# Designing a minibinder against a STAS/SEC14 domain-containing protein

The target is a STAS/SEC14 domain-containing protein from Rhodobacterales.

Target sequence: MSTQIYETIEQIPTTAPNVYAFRVTGHIDDDASEALAKFMLAAFDRHEEKVDMLLDLTAFTGSDWDSMLDGDVIKSRFRSLSEVRRYAVIGAPDRAAKMIEFMDKIIPVEAKAFDANQKDAAWAFVGASEASVSV

Starting binder sequence: SFAARAEAEAQRILRENKGDPKKAEELLRDAQNRLLFKILIDGFRKALAAGGTEESFKKYEKEAVRRAKELREIFERVRAKLN

A model of the two together, with the target as the first chain:
């Protein structure tokens, strides 16, 4: 039931329309970053209220240095400061997790890092569950 | 200026770590990300100080994009010297 945003980024369907979740399944290059940014800019435009985000990095393998970042990625990051309420990251590398803890203290976004074995807590933090088809 | 300080920091990292290009690239990436975060936060705070209106956020979004592009060009030039 996931939607492929880019080769290495899947959207995870959620039980709440204002909760956007993604799974990174490999390497993030400039095109992947742009695809996610454009997706979120459209999501911001669709909702009058703030959205919640969940990012699953448990299969993340690394990223290109952001040398090809364009205006859409910067716009998305800027708009996130005012249009995202809760931001959960699962399985982030230690350096990224420490940055998230720091950001939570100085920006209006409630940002929290979760270990790979804390997926249930991450979903509870954003107030949703993965929407799935019964097996 | 912000651009001049960013250039000086990037050049310092390059100079101090020429013998270890992998470390130099990591430190340049970290510095660029930290400075980009500062650009975004400064823009957000300016938008709030200007009233926190849709117009103010649009104004400072455009400024943040411009500053981020300048920062990217600086670090791309410096990184290119690592090959």
């Amino acid at each position: 039931m996931s939607t492929q945003i880019y080769e290495t980024i899947e959207q995870i369907p959620t039980t709440a329309p204002n909760v956007y979740a993604f799974r990174v399944t490999g390497h993030i290059d400039d095109d992947a970053s742009e695809a996610l940014a454009k997706f979120m800019l459209a999501a911001f435009d669709r909702h009058e209220e703030k959205v919640d985000m969940l990012l699953d990095l448990t299969a993340f393998t690394g990223s290109d240095w952001d040398s090809m970042l364009d205006g859409d990625v910067i716009k998305s990051r800027f708009r996130s400061l005012s249009e995202v309420r809760r931001y959960a990251v699962i399985g982030a590398p230690d350096r990224a997790a420490k940055m998230i803890e720091f950001m939570d203290k100085i920006i209006p976004v409630e940002a929290k890092a979760f270990d790979a074995n804390q997926k249930d807590a991450a979903w509870a933090f954003v107030g949703a569950s993965e929407a799935s088809v019964s097996v | 200026s912000f651009a001049a300080r960013a250039e000086a920091e990037a050049q310092r990292i390059l100079r101090e770590n020429k013998g270890d290009p992998k470390k130099a690239e990591e430190l340049l990436r970290d510095a660029q990300n930290r400075l980009l975060f500062k650009i975004l936060i400064d823009g957000f705070r300016k938008a709030l100080a200007a009233g926190g209106t849709e117009e103010s956020f649009k104004k400072y979004e455009k400024e943040a994009v411009r500053r981020a592009k300048e920062l990217r060009e600086i670090f791309e030039r410096v990184r290119a010297k690592l090959n």

All structures and binding outcomes here are predictions from computed complexes, not measurements.

## Round 1: p.Phe44Ile

The binder's Phe44, in helix 2, rests against the target's Leu81, Ser82 and Pro108. What is the likely effect of p.Phe44Ile?

A large loss in predicted binding, so the starting design remains the parent, the best so far. Isoleucine keeps Leu81 and Ser82 and trades Pro108 for the target's Phe78 and Ile107, while the binder's Glu25 and Glu26 lose their contacts. A short, branched side chain may fill this site less well than a ring.

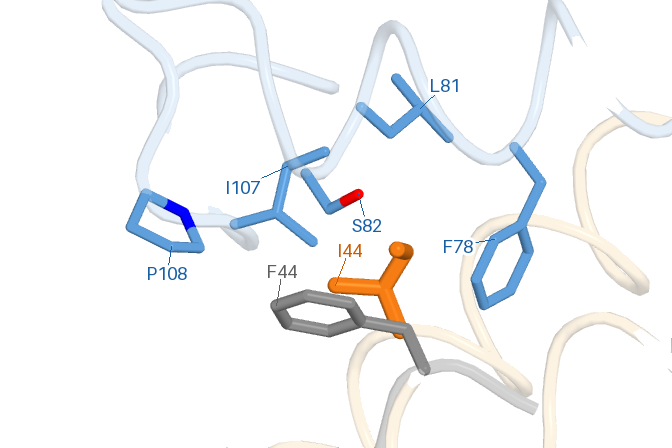
The p.Phe44Ile site, with the old side chain gray, the new one orange, and target residues Phe78, Leu81, Ser82, Ile107 and Pro108 blue. Dashes in these pictures mark polar contacts in a single prediction; some don't hold up in repeat predictions, and the text doesn't count them.

## Round 2: p.Phe57Asn

In binder helix 3, Phe57 lies against the target's Phe78 and Ser82. Would binding be better or worse after p.Phe57Asn?

Far worse, by prediction. No reliable binding arrangement emerges. A small polar amide is probably a poor replacement for a ring covering the target's hydrophobic Phe78.

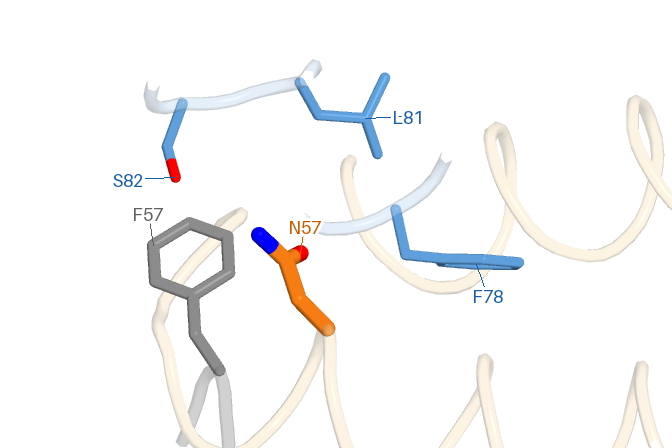
The p.Phe57Asn site with target Phe78, Leu81 and Ser82.

## Round 3: p.Leu36Tyr

The binder's Leu36, in helix 2, touches the target's Ile74. Where does p.Leu36Tyr stand relative to the parent?

Far behind in predicted binding, and the binder cannot be placed with confidence. Tyrosine may simply be too bulky here.

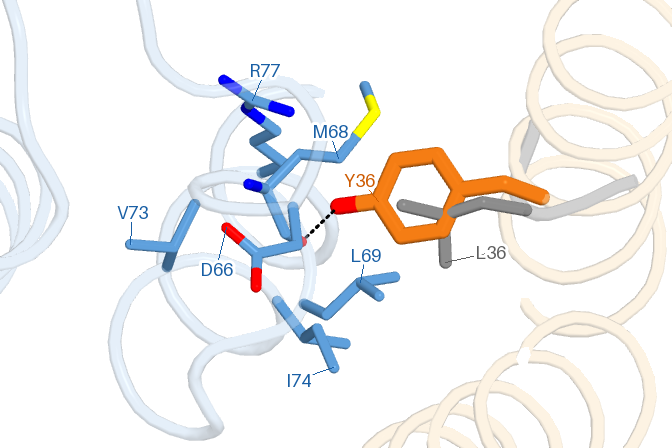
The p.Leu36Tyr site with target Met68, Leu69, Ile74 and Arg77.

## Round 4: p.Gln32Leu, p.Asn33Ala, p.Phe44Leu and p.Glu61Lys

Binder Gln32 hydrogen-bonds to target Trp65, Asn33 has no stable partner, Phe44 meets Leu81, Ser82 and Pro108, and Glu61 lies against Lys75 and Phe78. What do these four substitutions do to the interaction?

Nothing notable to its predicted strength, so the parent stays. Yet the binder docks differently. Leu32 loses contact, Ala33 meets target Phe78, Leu44 finds Leu69, Met99 and Phe102, and Lys61 touches Phe102 and hydrogen-bonds to the Glu101 backbone. The new contacts apparently offset the lost ones.

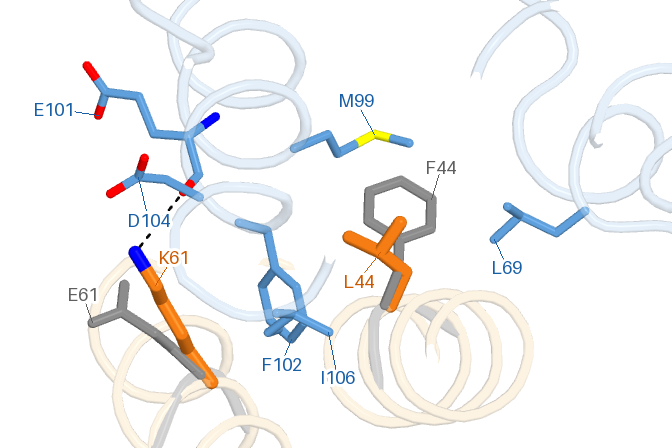
The p.Phe44Leu and p.Glu61Lys sites with target Leu69, Met99, Glu101 and Phe102, the parent overlaid on the new pose.

## Round 5: p.Glu26Gln, p.Asp30Glu, p.Glu61Asp and p.Glu76Ile

Binder Glu26 and Asp30 both form salt bridges with target Arg95, Glu61 touches Lys75 and Phe78, and Glu76 has no regular partner. Is this set an upgrade?

No, it is a predicted downgrade. The pose changes and both Arg95 bridges disappear. Glu30 only grazes target Phe78, Asp61 touches Phe102 and pairs with Lys105, and Gln26 and Ile76 make no lasting contact. The new bridge seemingly cannot repay the losses, though no single substitution can be blamed.

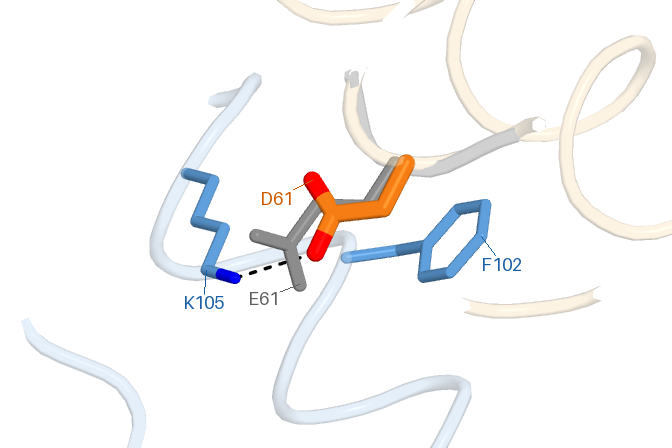
The p.Glu61Asp site with target Phe102 and Lys105, the parent overlaid on the new pose.

## Round 6: p.Asn33Lys

The binder's Asn33, in helix 2, makes no consistent target contact. Is it true that p.Asn33Lys outperforms the parent?

No, it is predicted to underperform. Lysine merely brushes target Trp65, while binder Glu25 and Leu28 leave that ring and Glu26 loses its bridge to Arg95. The long, charged side chain may unsettle its neighbours.

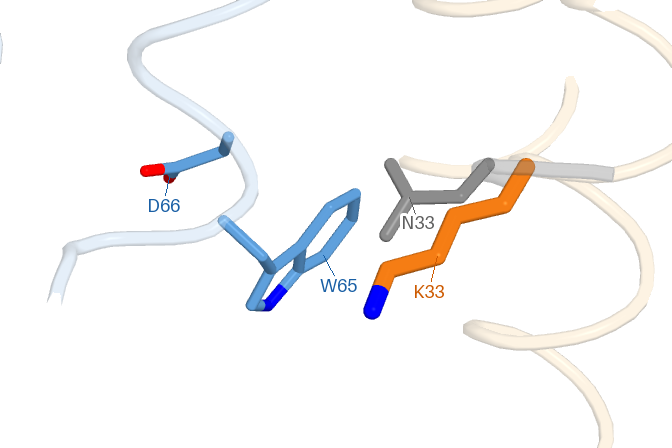
The p.Asn33Lys site with target Trp65 and Asp66.

## Round 7: p.Glu26Gln, p.Leu28Gln, p.Phe37Leu and p.Ala64Val

Binder Glu26 pairs with target Arg95, Leu28 touches Trp65, Phe37 covers Met103 and Ile106, and Ala64 meets Phe78. What is the likely effect of changing all four?

A large predicted loss. The binder docks differently, with neither glutamine engaged, Leu37 on target Ile74 and Arg77, and Val64 on Phe102 and Ile106. Reshaping several hydrophobic contacts together probably spoils the original fit.

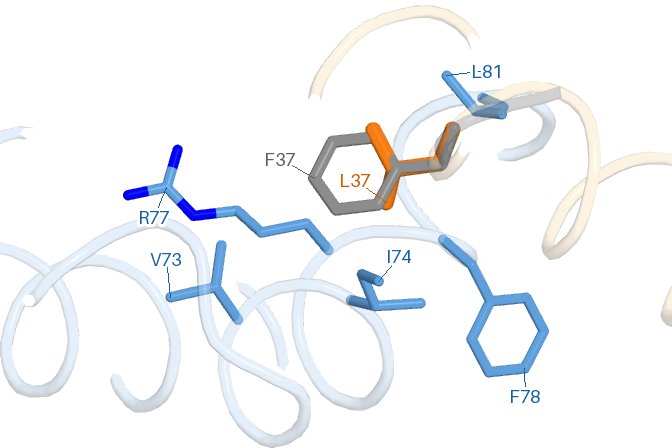
The p.Phe37Leu site with target Ile74, Arg77 and Phe78, the parent overlaid on the new pose.

## Round 8: p.Gln32Ile

In binder helix 2, Gln32 hydrogen-bonds to Trp65 in a target loop. Would binding be better or worse after p.Gln32Ile alone?

Better, by prediction, and this variant becomes the parent. Ile32 packs against both Trp65 and Leu69 of the target. Binder Glu76 also reaches Trp65, although near the like-charged Asp66, while Glu25 and Leu28 leave the ring and Phe57 leaves Ser82. In this pose, covering two hydrophobic residues seems worth more than one hydrogen bond.

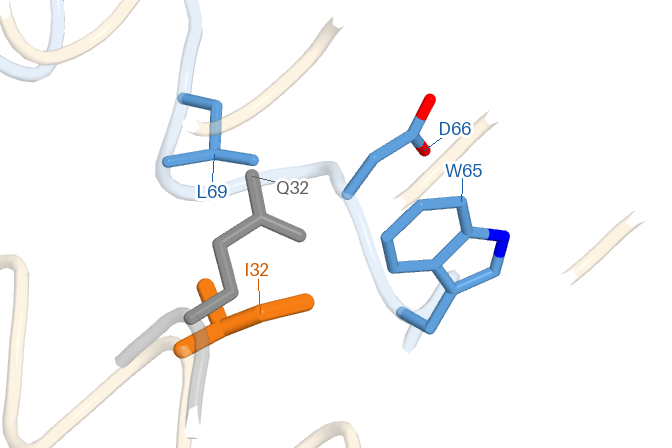
The p.Gln32Ile site with target Trp65, Asp66 and Leu69.

## Round 9: p.Leu27Lys

The binder's Leu27, in helix 2, has no persistent target contact. Where does p.Leu27Lys stand against the new parent?

Level in predicted binding, so it is not kept. Lysine finds no partner either, which probably explains the tolerance. Binder Phe37 loses a contact with target Phe102 at no evident cost.

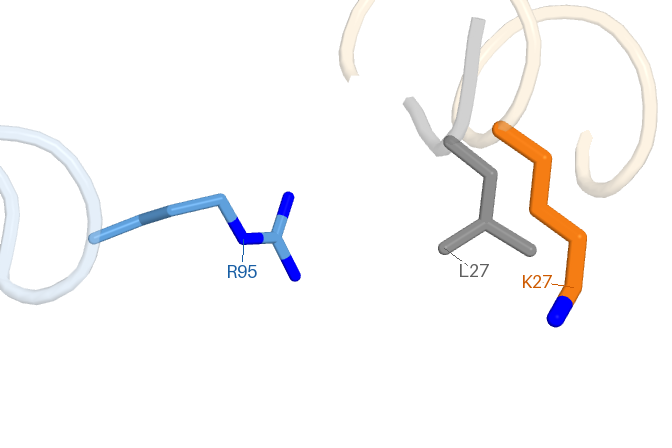
The p.Leu27Lys site with target Arg95.

## Round 10: p.Arg34Ala

Binder Arg34, also in helix 2, lacks a stable target partner. What does p.Arg34Ala do to the interaction?

Nothing notable; the predicted interaction holds and the parent stays. Alanine just grazes target Met99. Binder Val65 and Arg72 gain contacts with target Lys75 and Asp66, while Arg29 loses a hydrogen bond to Ser63. Arg34 appears dispensable.

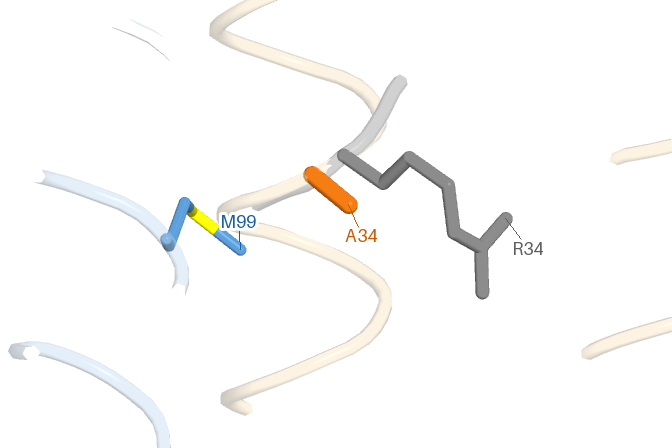
The p.Arg34Ala site with target Met99.

## Round 11: p.Asp30Glu, p.Phe37Met, p.Leu40Trp and p.Arg79Val

Binder Asp30 pairs with target Arg95, Phe37 covers Phe102, Met103, Ile106 and Ile107, Leu40 meets Arg77 and Phe78, and Arg79 lies on Trp65. Is this combination an upgrade?

No, it is a severe predicted downgrade, with no dependable pose. Tryptophan could crowd the middle of the interface, but the other three substitutions also alter contacts, so the cause is unresolved.

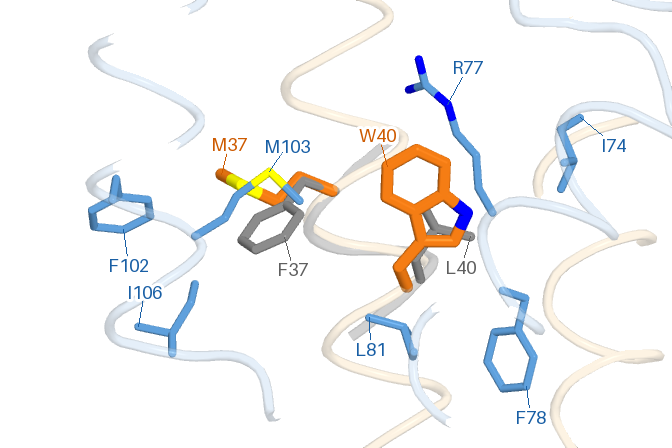
The p.Leu40Trp and p.Phe37Met sites with target Arg77, Phe78, Phe102, Met103 and Ile106.

## Round 12: p.Glu61Met

The binder's Glu61, in helix 3, lies against the target's Lys75 and Phe78. Is it fair to say that p.Glu61Met outperforms the parent?

No, its predicted binding is far weaker. The binder adopts another pose, with Met61 on target Phe102. Glutamate may help hold the original arrangement, its carbon chain against Phe78 and its charge suited to nearby Lys75.

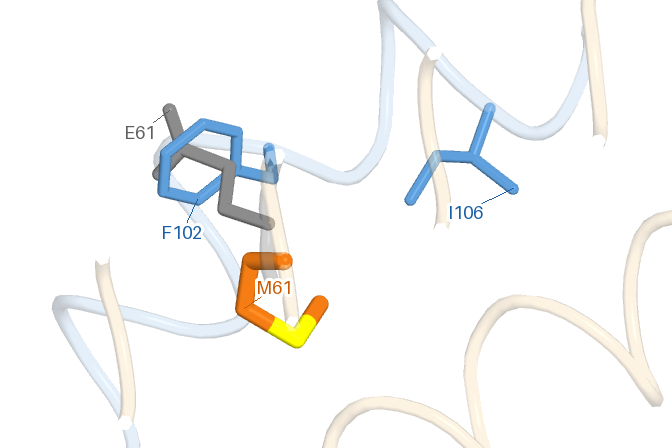
The p.Glu61Met site with target Phe102 and Ile106, the parent overlaid on the new pose.

## Round 13: p.Glu61Lys

Take the same binder glutamate, beside target Lys75 and Phe78. What is the likely effect of reversing its charge with p.Glu61Lys?

Likely no real change in binding, so Glu61 stays. The binder again docks differently, and as in round 4, Lys61 touches target Phe102 and hydrogen-bonds to the Glu101 backbone. That bond, which methionine's side chain cannot donate, may help make the alternative pose competitive.

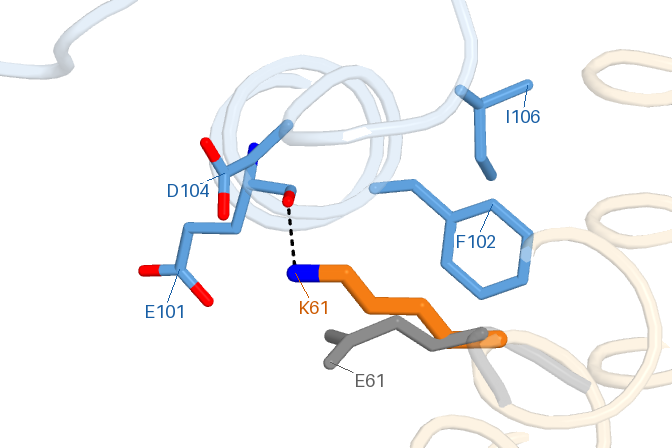
The p.Glu61Lys site with target Glu101 and Phe102, the parent overlaid on the new pose.

## Round 14: p.Glu26Ser

Binder Glu26, in helix 2, leans on target Arg95 and forms a salt bridge with it. Would binding be better or worse after p.Glu26Ser?

Neither; it is expected to be similar, and the parent stays. Serine loses the contact, but binder Asp30 still pairs with Arg95, perhaps making a second bridge redundant. Losing Glu26 is thus unlikely, by itself, to explain rounds 5 and 7.

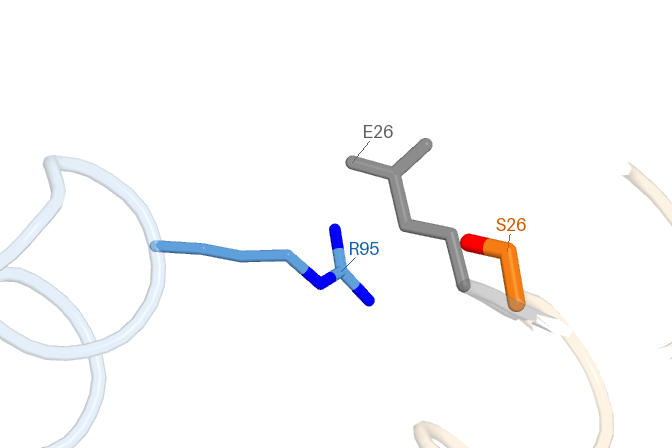
The p.Glu26Ser site with target Arg95.

## Round 15: p.Arg29Lys

Binder Arg29, in helix 2, rests on target Trp65 and hydrogen-bonds to both the backbone and side chain of Ser63. Where does p.Arg29Lys stand relative to the parent?

Ahead in predicted binding, so it is carried forward. Lysine keeps Trp65 and the backbone bond but drops the side-chain bond. Binder Val65 and Arg72 gain contacts with target Lys75 and Asp66, and Glu76 no longer sits close to Asp66. Relief of that repulsion may contribute, since the same added contacts brought no benefit in round 10.

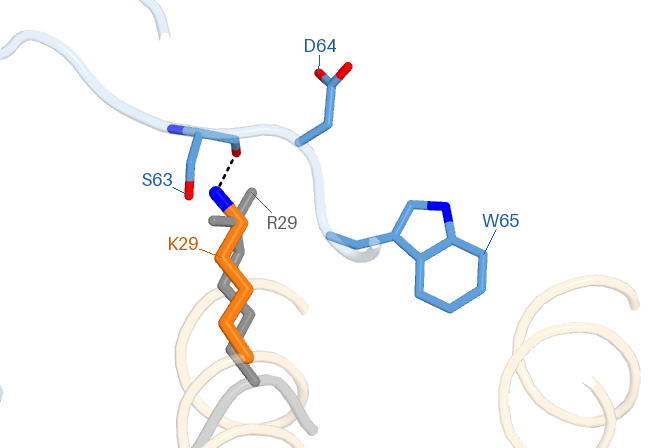
The p.Arg29Lys site with target Ser63, Asp64 and Trp65.

## Round 16: p.Gly19Asp, p.Leu36Ser, p.Phe37Tyr and p.Lys62Glu

Binder Leu36 touches target Met68 and Ile74, and Phe37 covers Phe102, Met103, Ile106 and Ile107. Gly19, in a loop, and Lys62, in helix 3, have no regular partners. What do these substitutions do to the interaction?

They tighten it, by prediction, and all four enter the parent. Ser36 hydrogen-bonds to target Arg77 and Tyr37 lies on Met99 and Met103, while Asp19 and Glu62 remain unengaged. Binder Leu40 now reaches target Ile74, and Ile41 reaches Met103 and Ile106. A smaller residue at 36 may let the helix settle, consistent with tyrosine's poor showing there, but the credit belongs to the set.

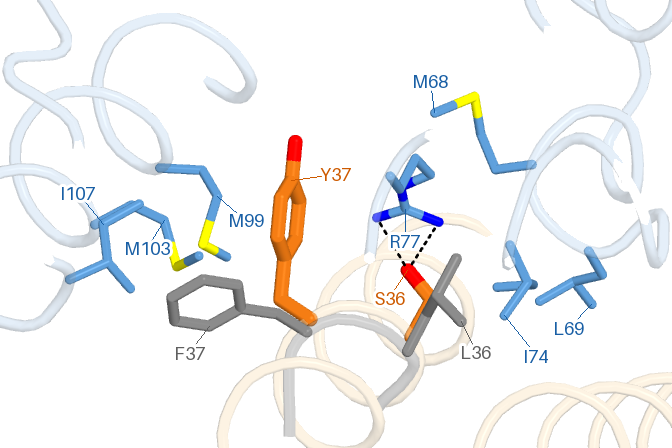
The p.Phe37Tyr and p.Leu36Ser sites with target Ile74, Arg77, Met99 and Met103.

## Round 17: p.Arg79Phe

The binder's Arg79, in helix 3, lies against the target's Trp65. Is p.Arg79Phe an upgrade?

No, it is a predicted sideways move and is not kept. Phenylalanine also meets Trp65, while binder Lys29 loses its bond to the Ser63 backbone. Either flat group can apparently cover the tryptophan.

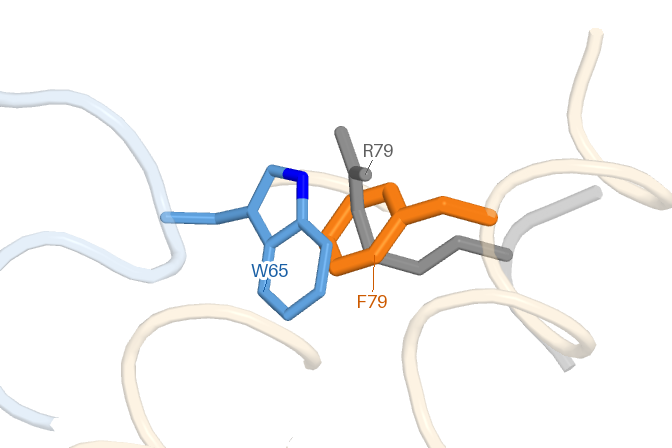
The p.Arg79Phe site with target Trp65.

## Round 18: p.Ile32Leu, p.Val65Pro, p.Ala68Val and p.Leu71Ala

Binder Ile32 touches target Trp65 and Leu69. Along binder helix 3, Val65 meets target Ile74 and Lys75, Ala68 meets Ile74, and Leu71 meets Leu69. Is it true that this variant outperforms the parent?

No, it falls far short in predicted binding, and no credible pose is found. Proline, which lacks a backbone amide hydrogen, could break helix 3, although its effect is not isolated here.

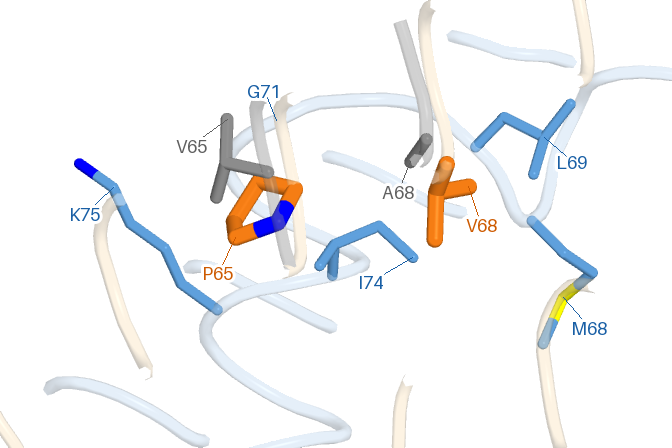
The p.Val65Pro and p.Ala68Val sites with target Leu69, Ile74 and Lys75, the variant overlaid on the parent's pose.

## Round 19: p.Tyr60Val

The binder's Tyr60, in helix 3, only skims the target's Phe78. What is the likely effect of p.Tyr60Val?

A large predicted loss. The pose shifts, Val60 meets target Phe102, and binder Lys29, Leu40 and Leu71 lose contacts with target Ser63, Ile74 and Leu69, respectively. Tyrosine's slight contact hardly explains this; its ring may instead brace the binder's own helices.

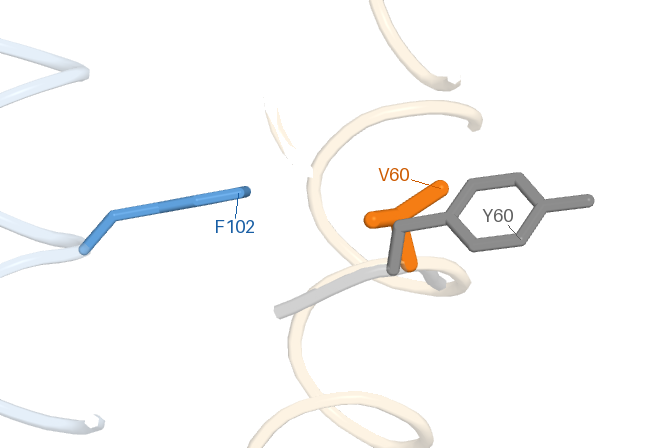
The p.Tyr60Val site with target Phe102, the parent overlaid on the new pose.

## What the target asks of a binder

The best design comes from round 16 and carries p.Gly19Asp, p.Arg29Lys, p.Gln32Ile, p.Leu36Ser, p.Phe37Tyr and p.Lys62Glu. Its modelled interface is confident, and its predicted binding is far better than the starting design's.

Final binder sequence: SFAARAEAEAQRILRENKDDPKKAEELLKDAINRLSYKILIDGFRKALAAGGTEESFKKYEEEAVRRAKELREIFERVRAKLN

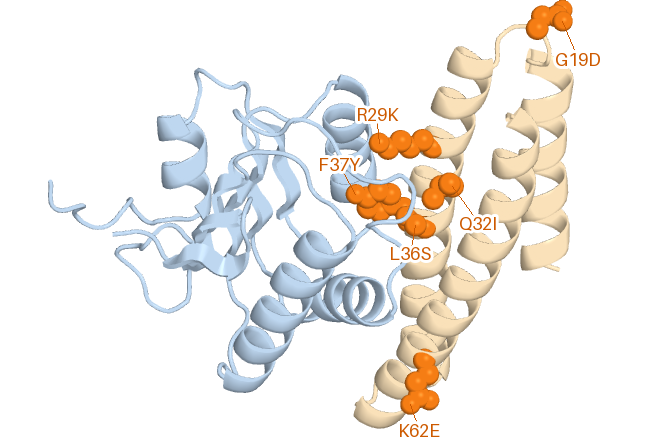
The final complex, with the target pale blue, the binder pale orange, and side chains that differ from the start as orange spheres.

The predictions favor a largely hydrophobic face across binder helices 2 and 3. Aromatic Phe44 and Phe57 cover the target's Phe78, Leu81, Ser82 and Pro108, with Tyr60 in support. Aliphatic Leu40, Val65 and Ala68 surround target Ile74, while Tyr37 and Ile41 cover Met99, Met103 and Ile106. At the target's Trp65 and Leu69, they favor hydrophobic Ile32 alongside Lys29, which also bonds to the Ser63 backbone.

Polar contacts complete the face. Small Ser36 bonds to target Arg77, binder Asp30 pairs with Arg95, and binder Arg72 pairs with the target's Asp30 and Asp66. Glu61 appears to hold the pose, whereas binder positions 26, 27, 34 and 79 each tolerate the single substitution tried.

The predictions disfavor tyrosine at binder position 36, lysine at 33, methionine at 61 and, in this pose, smaller replacements for the rings at 44, 57 and 60. Less certainly, they argue against tryptophan at 40 and proline within helix 3.